# Mutating a minibinder against an NTF2 family protein

The binder covers a surface made of β-strands and neighboring loops, where hydrophobic side chains lie among charged and polar ones. The target is a nuclear transport factor 2 family protein from Actinomycetes, possibly just one domain of it. All the complexes here are modeled, so both structures and binding outcomes are predictions rather than measurements.

Target sequence: MGVSEVHTLGRRFAHALADKDVPQLKQLLATDVDFRGLTPMKFWEAQDQDATIEIMLGTWFAPHENIDAILELNENDAVEDTAHVSYRFAITTPDGPHTAEQQAYYRTAGEQISYLRILCSGFRPVVD

Starting binder sequence: MSKKEKFEKIAEELKEKLEKEGKEFIKKGEEQKIIDILEEFKEKLEKELNGKALADAIIGQFWINVEDLIANKEEKISEDKMIKVKFPEEQ

The two are predicted to dock like this:
Amino acid sequence: MGVSEVHTLGRRFAHALADKDVPQLKQLLATDVDFRGLTPMKFWEAQDQDATIEIMLGTWFAPHENIDAILELNENDAVEDTAHVSYRFAITTPDGPHTAEQQAYYRTAGEQISYLRILCSGFRPVVD
Amino acid sequence: MSKKEKFEKIAEELKEKLEKEGKEFIKKGEEQKIIDILEEFKEKLEKELNGKALADAIIGQFWINVEDLIANKEEKISEDKMIKVKFPEEQ
């Protein structure tokens, strides 16, 4: 555990997602989290943590897609009650290396994310 | 036009575009077009705000407001929901 920074829920979420850490994601997300996501191919909705995790790790970052690193991680101050974290992942797929960028907007209830909105770039191949 | 006025014009243009077209893009499975619009307007905002992270936060708030509109089957986003970020003061 680093000493240099306050570990915001957003930063912890990004790391838990990158590590595909289901136990940590269950600690970070409210049981009844209000989730929406926008990806190039679909608008996603879920109203609980299990469905949200299934979308993120069962569909977006499926078992065949390895998140190798967080290439960038940025935060901004909350806009009203909505905090923001952005990250860019290095991803290995069967078709080669890719990146994905997400903007995550969240609200907090207690020490958990109760409201989550993610904008996703989709997977973009790394080309020479 | 001042930076604040340019921001307000960009914000209103984005609002109108997504209010008008966002539901139809989702209905037709054309979510990439929404992503493209958000990226285009993010670039415009980065220029006026001199800050990528701030532009990302503002764009997200606009999209969140549009998502709520779509989910709640409303026709327009109220003015008080559209802009909740303080502008840098002009020097």

The 91-residue binder meets the target mainly through its second and third helices. Each mutant is compared with the parent sequence, meaning the best design up to that point.

## E67D

Binder Glu67, in helix 3, rests against target Arg36 and Phe43 and forms a salt bridge with Arg117. Shortening it to aspartate is computed to be unfavorable. Asp67 pairs with both arginines and still touches Phe43, so the contacts don't readily explain the setback.

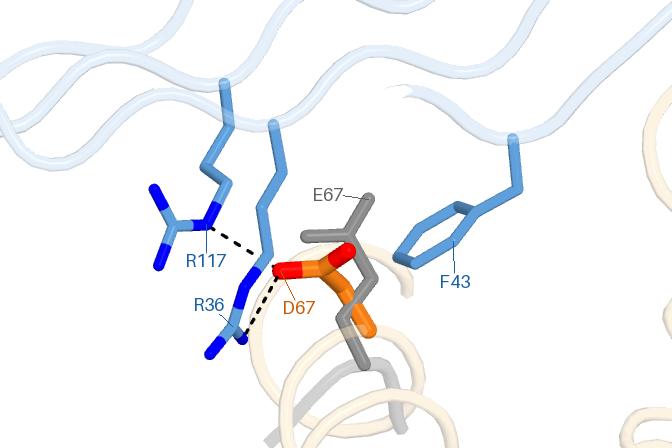
E67D beside target Arg36, Phe43 and Arg117, with the old side chain gray, the new one orange and target residues blue. The close-ups each come from a single predicted structure, whose polar contacts are dashed; the description keeps to bonds found in a majority of the models.

## V85K

Val85 sits in a binder loop and has no consistent contact with the target. Lysine here is computed to be strongly unfavorable, and the mutant cannot be placed reliably. No lost contact accounts for this, though the valine may support the binder's own fold.

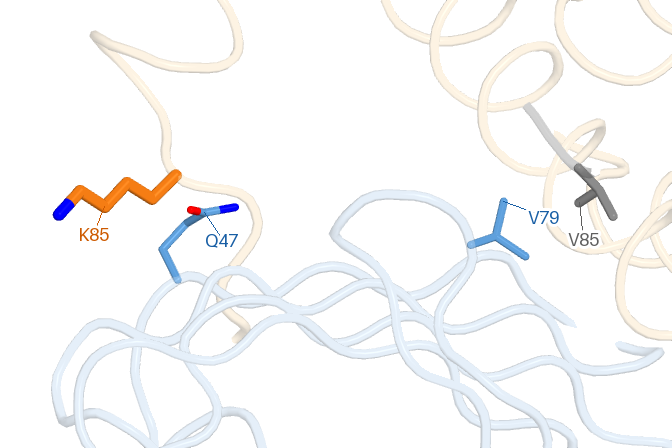
V85K laid onto the parent's pose, with target Gln47 and Val79.

## E39F

Binder Glu39, in helix 2, also makes no lasting target contact. Phenylalanine is computed to be favorable, and E39F joins the parent sequence.

The ring packs against target Glu101, Leu119, Cys120 and Ser121. The pose shifts too: binder Gln32 reaches target Met41 and Lys42, and binder Lys42 pairs with target Glu101, while binder Ile26 and Glu31 give up some packing. The likely gain comes from covering a partly hydrophobic patch that glutamate left unused.

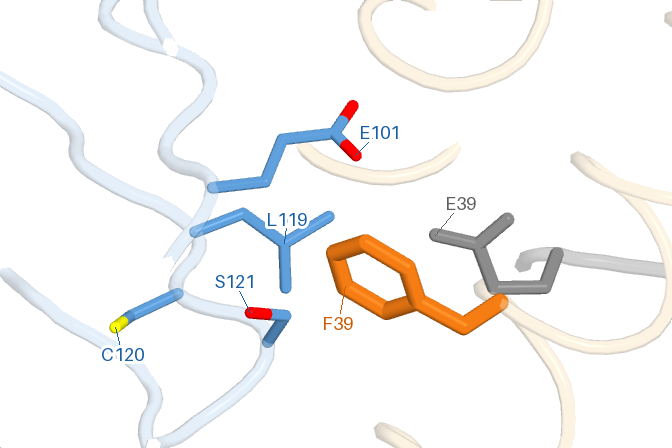
E39F with target Glu101, Leu119, Cys120 and Ser121.

## A71E

Binder Ala71, in helix 3, leans on target Arg36. The change to glutamate is computed to be strongly unfavorable. Glu71 does form a salt bridge with Arg36, but binder Ile35 loses target Thr39 and binder Phe39 loses target Glu101. Accommodating the longer side chain may disturb the seating of helix 2.

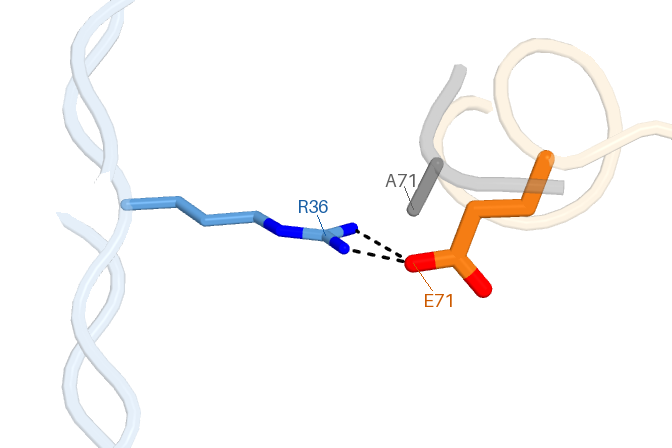
A71E and target Arg36, with the parent laid onto the new pose.

## E67F

In the current parent, binder Glu67 forms salt bridges with target Arg36 and Arg117 and a hydrogen bond with Tyr115. Phenylalanine is computed to be highly unfavorable. The ring packs on target Leu38, Phe43, Arg117 and Ile118, but the polar links disappear and binder Gln32 comes away from target Met41 and Lys42. Its bulk may be shifting the rest of the interface.

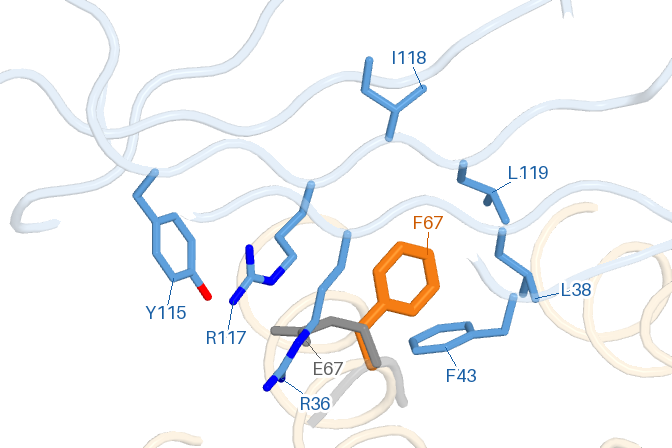
E67F among target Arg36, Leu38, Phe43, Tyr115, Arg117, Ile118 and Leu119.

## E67V

This mutant trades the same glutamate, with its links to target Arg36, Arg117 and Tyr115, for a small branched side chain. The swap is computed to be about neutral, and the parent stays. Val67 packs against target Arg36, Phe43 and Arg117. The salt bridges therefore seem dispensable, perhaps because compact nonpolar packing can stand in for them.

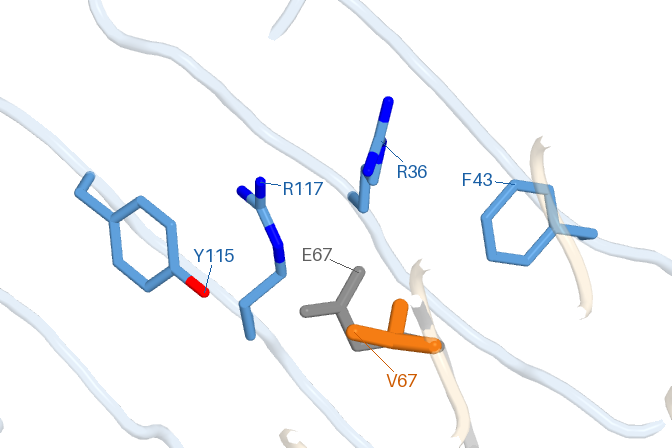
E67V with target Arg36, Phe43, Tyr115 and Arg117.

## D56L

Binder Asp56, in helix 3, touches target Gln103 and lies near the like charge of Glu101. Leucine is computed to be unfavorable. It removes that charge clash, packs on target His84 and Gln103, and hydrogen-bonds to Tyr105 through its backbone. The surroundings are largely polar, so a greasy side chain may be the poorer match.

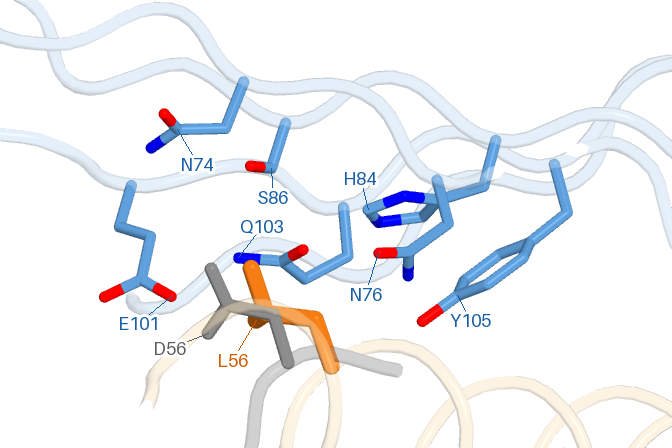
D56L near target His84, Glu101, Gln103 and Tyr105.

## E67N

Asparagine offers a shorter, uncharged polar substitute for binder Glu67, the partner of target Arg36, Arg117 and Tyr115. The result is computed to be strongly unfavorable. Asn67 touches both arginines and makes a backbone hydrogen bond to Arg36, while binder Gln32 loses target Met41 and Lys42. It may offer neither glutamate's charge pairing nor valine's nonpolar fit.

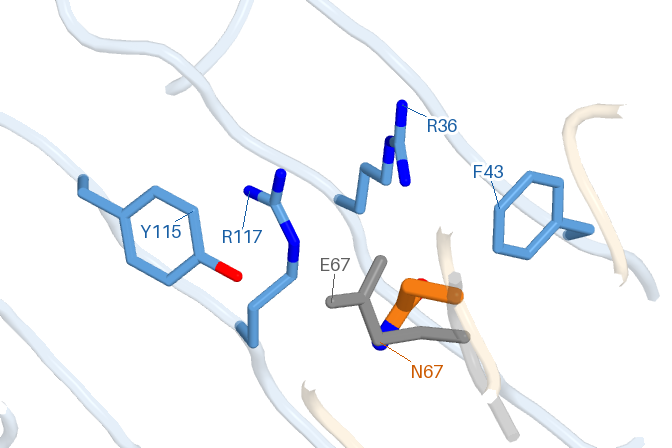
E67N with target Arg36, Phe43, Tyr115 and Arg117.

## D68K

Binder Asp68, in helix 3, forms a salt bridge with target Arg36. Reversing its charge is computed to be favorable, so D68K is carried forward alongside E39F. Lys68 only grazes Arg36, and no new contact explains the gain. The old bridge may have been worth little, and lysine generally suits a helix better than aspartate does.

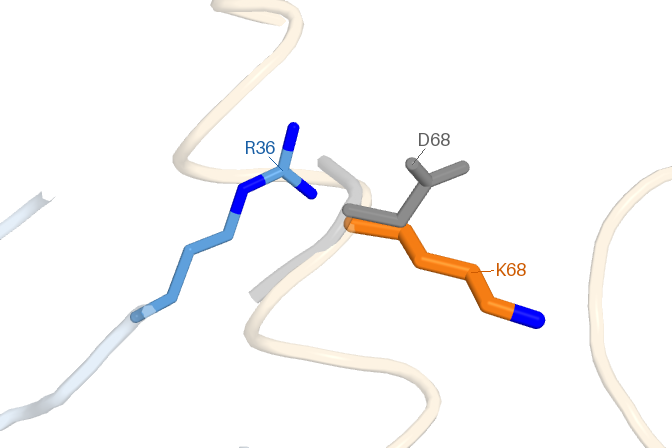
D68K beside target Arg36.

## Q32V

Binder Gln32, in helix 2, lies along target Pro40, Met41 and Lys42. With valine in its place, the mutant is computed to be strongly unfavorable and has no dependable pose. Valine is probably too short to follow this stretch of the target, and its β-branching is less comfortable in a helix.

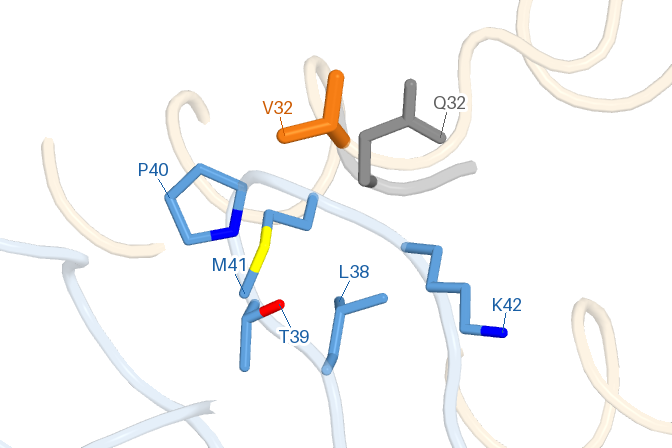
Q32V laid onto the parent's pose, with target Leu38 through Lys42.

## I35F

Binder Ile35, one turn along, packs against target Leu38, Thr39, Pro40 and Leu119. Enlarging it to phenylalanine is computed to be very unfavorable, and the model settles on no clear binding mode. The site is already closely surrounded, so there is probably no room for a ring.

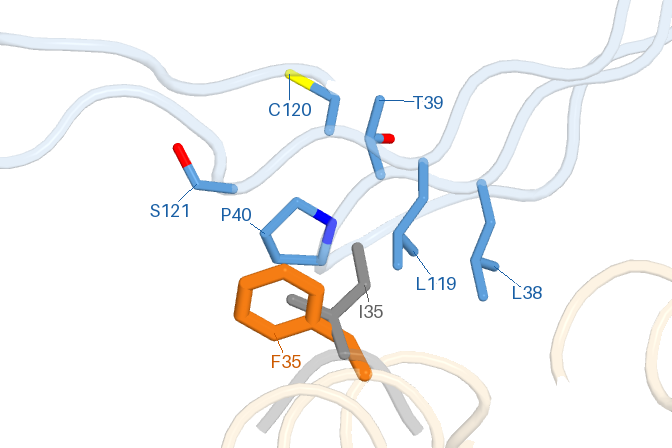
I35F with target Leu38, Thr39, Pro40, Leu119, Cys120 and Ser121.

## I70F

Binder Ile70, in helix 3, touches the hydrophobic pair Leu38 and Phe43 on the target. Phenylalanine is computed to be strongly unfavorable. It keeps both partners, but binder Glu31 and Gln32 rearrange, with Gln32 leaving target Met41 and Lys42. The larger residue may be nudging helix 2 out of position.

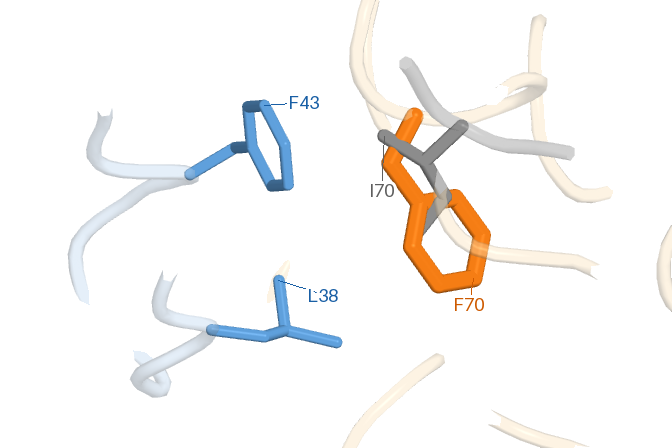
I70F against target Leu38 and Phe43.

## I70P

Here proline replaces the same isoleucine over target Leu38 and Phe43. This too is computed to be strongly unfavorable, and no reliable pose emerges. Proline lacks a backbone NH and has little reach, so it likely distorts helix 3 while giving up hydrophobic packing.

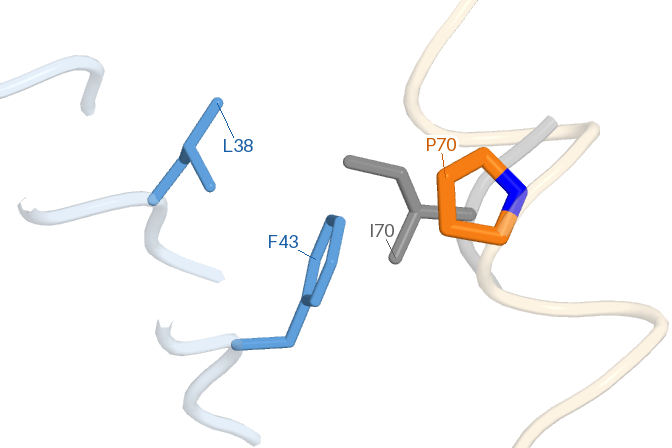
I70P with target Leu38 and Phe43.

## K52R

Binder Lys52, in helix 3, forms salt bridges with target Glu72 and Glu101, close to the positive Arg88. Arginine is computed to be essentially neutral, and the parent keeps lysine. Arg52 holds on to Glu72 and stays near Arg88 but no longer bridges to Glu101. Either basic residue appears adequate here.

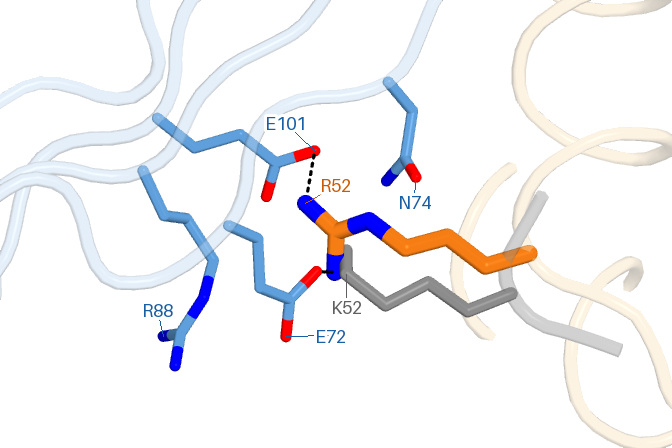
K52R with target Glu72, Asn74, Arg88 and Glu101.

## E67D in the E39F+D68K parent

Binder Glu67 still links to target Arg36, Arg117 and Tyr115, now with a lysine as its neighbor. In this background aspartate is computed to be strongly unfavorable. Asp67 retains the salt bridges and hydrogen bond but packs on Tyr115 instead of Arg117. The shorter side chain may make those links at the cost of strain.

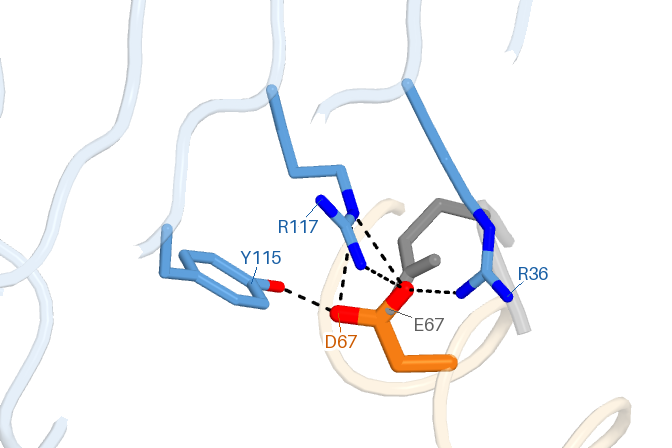
E67D with target Arg36, Tyr115 and Arg117, the parent laid onto the new pose.

## I64D

Binder Ile64, in helix 3, packs against target Tyr105, Tyr115 and Arg117. Aspartate is computed to be severely unfavorable. The binder adopts a different pose, in which Asp64 has no stable target contact. Burying a carboxylate against the tyrosine rings is probably too costly, even with an arginine nearby.

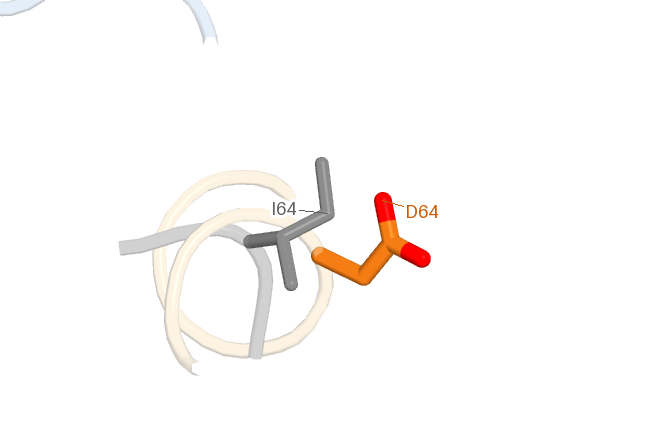
Close-up of I64D, with the parent laid onto the new pose and no target residue near enough to draw.

## E67R

This mutation reverses the charge of binder Glu67, which pairs with target Arg36 and Arg117 and hydrogen-bonds to Tyr115. It is computed to be strongly unfavorable, leaving the binder without a well-defined placement. A long cation between two arginines likely brings both repulsion and crowding.

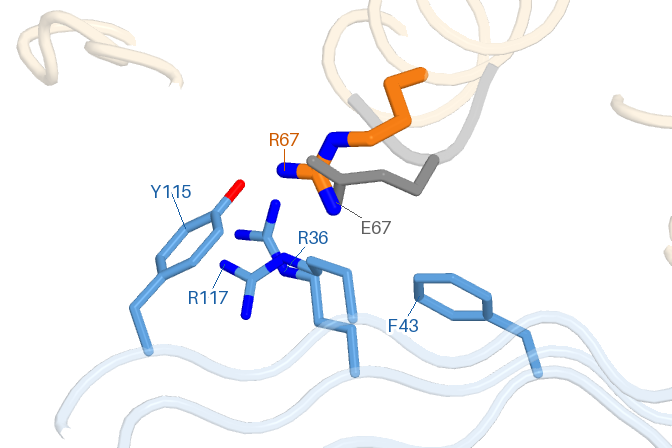
E67R laid onto the parent's pose, with target Arg36, Phe43, Tyr115 and Arg117.

## I35A

Alanine trims binder Ile35, which touches target Leu38, Thr39, Pro40 and Leu119. The change is computed to be favorable and enters the parent sequence.

Ala35 keeps all those partners except Leu119. Elsewhere, the backbone of binder Ala53 gains a hydrogen bond to target Asn76, and binder Glu46 comes near the like-charged target Glu101. Together with I35F, this suggests a tight spot where a small, helix-friendly residue lets the binder settle better.

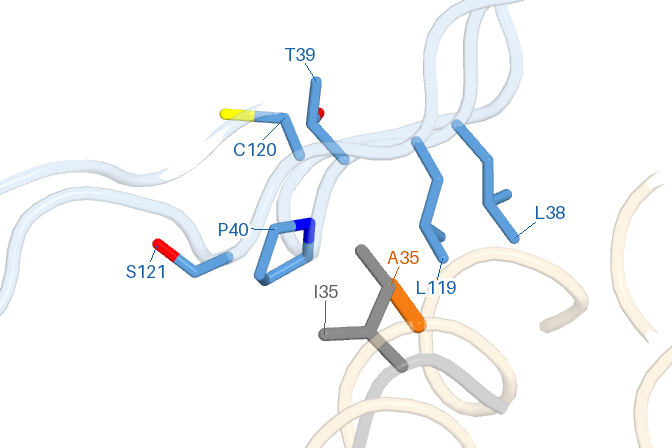
I35A with target Leu38, Thr39, Pro40, Leu119, Cys120 and Ser121.

## E67D in the I35A+E39F+D68K parent

Aspartate again replaces binder Glu67, whose partners remain target Arg36, Arg117 and Tyr115. Once more it is computed to be strongly unfavorable. The local polar links survive, but binder Lys52 loses target Glu72 while binder Asp56 picks up target Asn76 and His84. The shorter reach may pull helix 3 out of alignment.

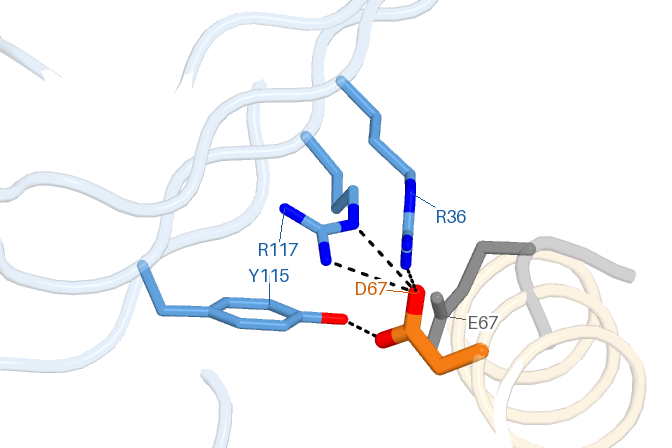
E67D with target Arg36, Tyr115 and Arg117, the parent laid onto the new pose.

## The resulting design

The best design overall is I35A+E39F+D68K. It is computed to be far more favorable than the starting binder, and its interface is modeled with confidence. In this complex binder Lys68 forms a salt bridge with target Glu80, which may add to its value.

Final binder sequence: MSKKEKFEKIAEELKEKLEKEGKEFIKKGEEQKIADILFEFKEKLEKELNGKALADAIIGQFWINVEKLIANKEEKISEDKMIKVKFPEEQ

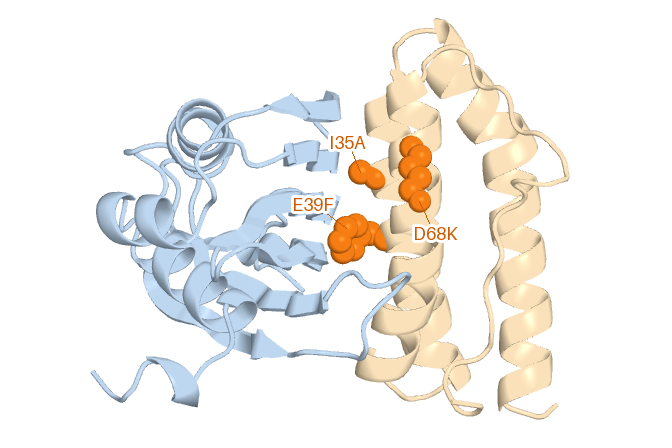
The whole final complex, with the target pale blue, the binder pale orange and the mutated side chains as orange spheres.

## What this target wants from a binder

The predictions favor a closely fitted hydrophobic center over target Leu38, Phe43, Tyr105 and Leu119. On binder helix 2, that means an aromatic ring at 39 to cover target Leu119 through Ser121, a small residue at 35, and glutamine at 32 along target Pro40 through Lys42. On helix 3, it means isoleucine at 64 and 70 and alanine at 71. Binder Trp63 also packs widely in this center, though it is untested.

Around that center, the predictions favor lysine or arginine at binder position 52 facing target Glu72, aspartate over leucine at 56, and lysine over aspartate at 68. Position 67 takes glutamate or valine about equally well, but not aspartate, asparagine, phenylalanine or arginine.

The changes to avoid in the binder, on these predictions, are rings at 35 or 70, proline at 70, acids at 64 or 71, valine at 32 and lysine at 85. A salt bridge to target Arg36 is not enough reason to choose a residue, since the fit of both helices appears to matter more.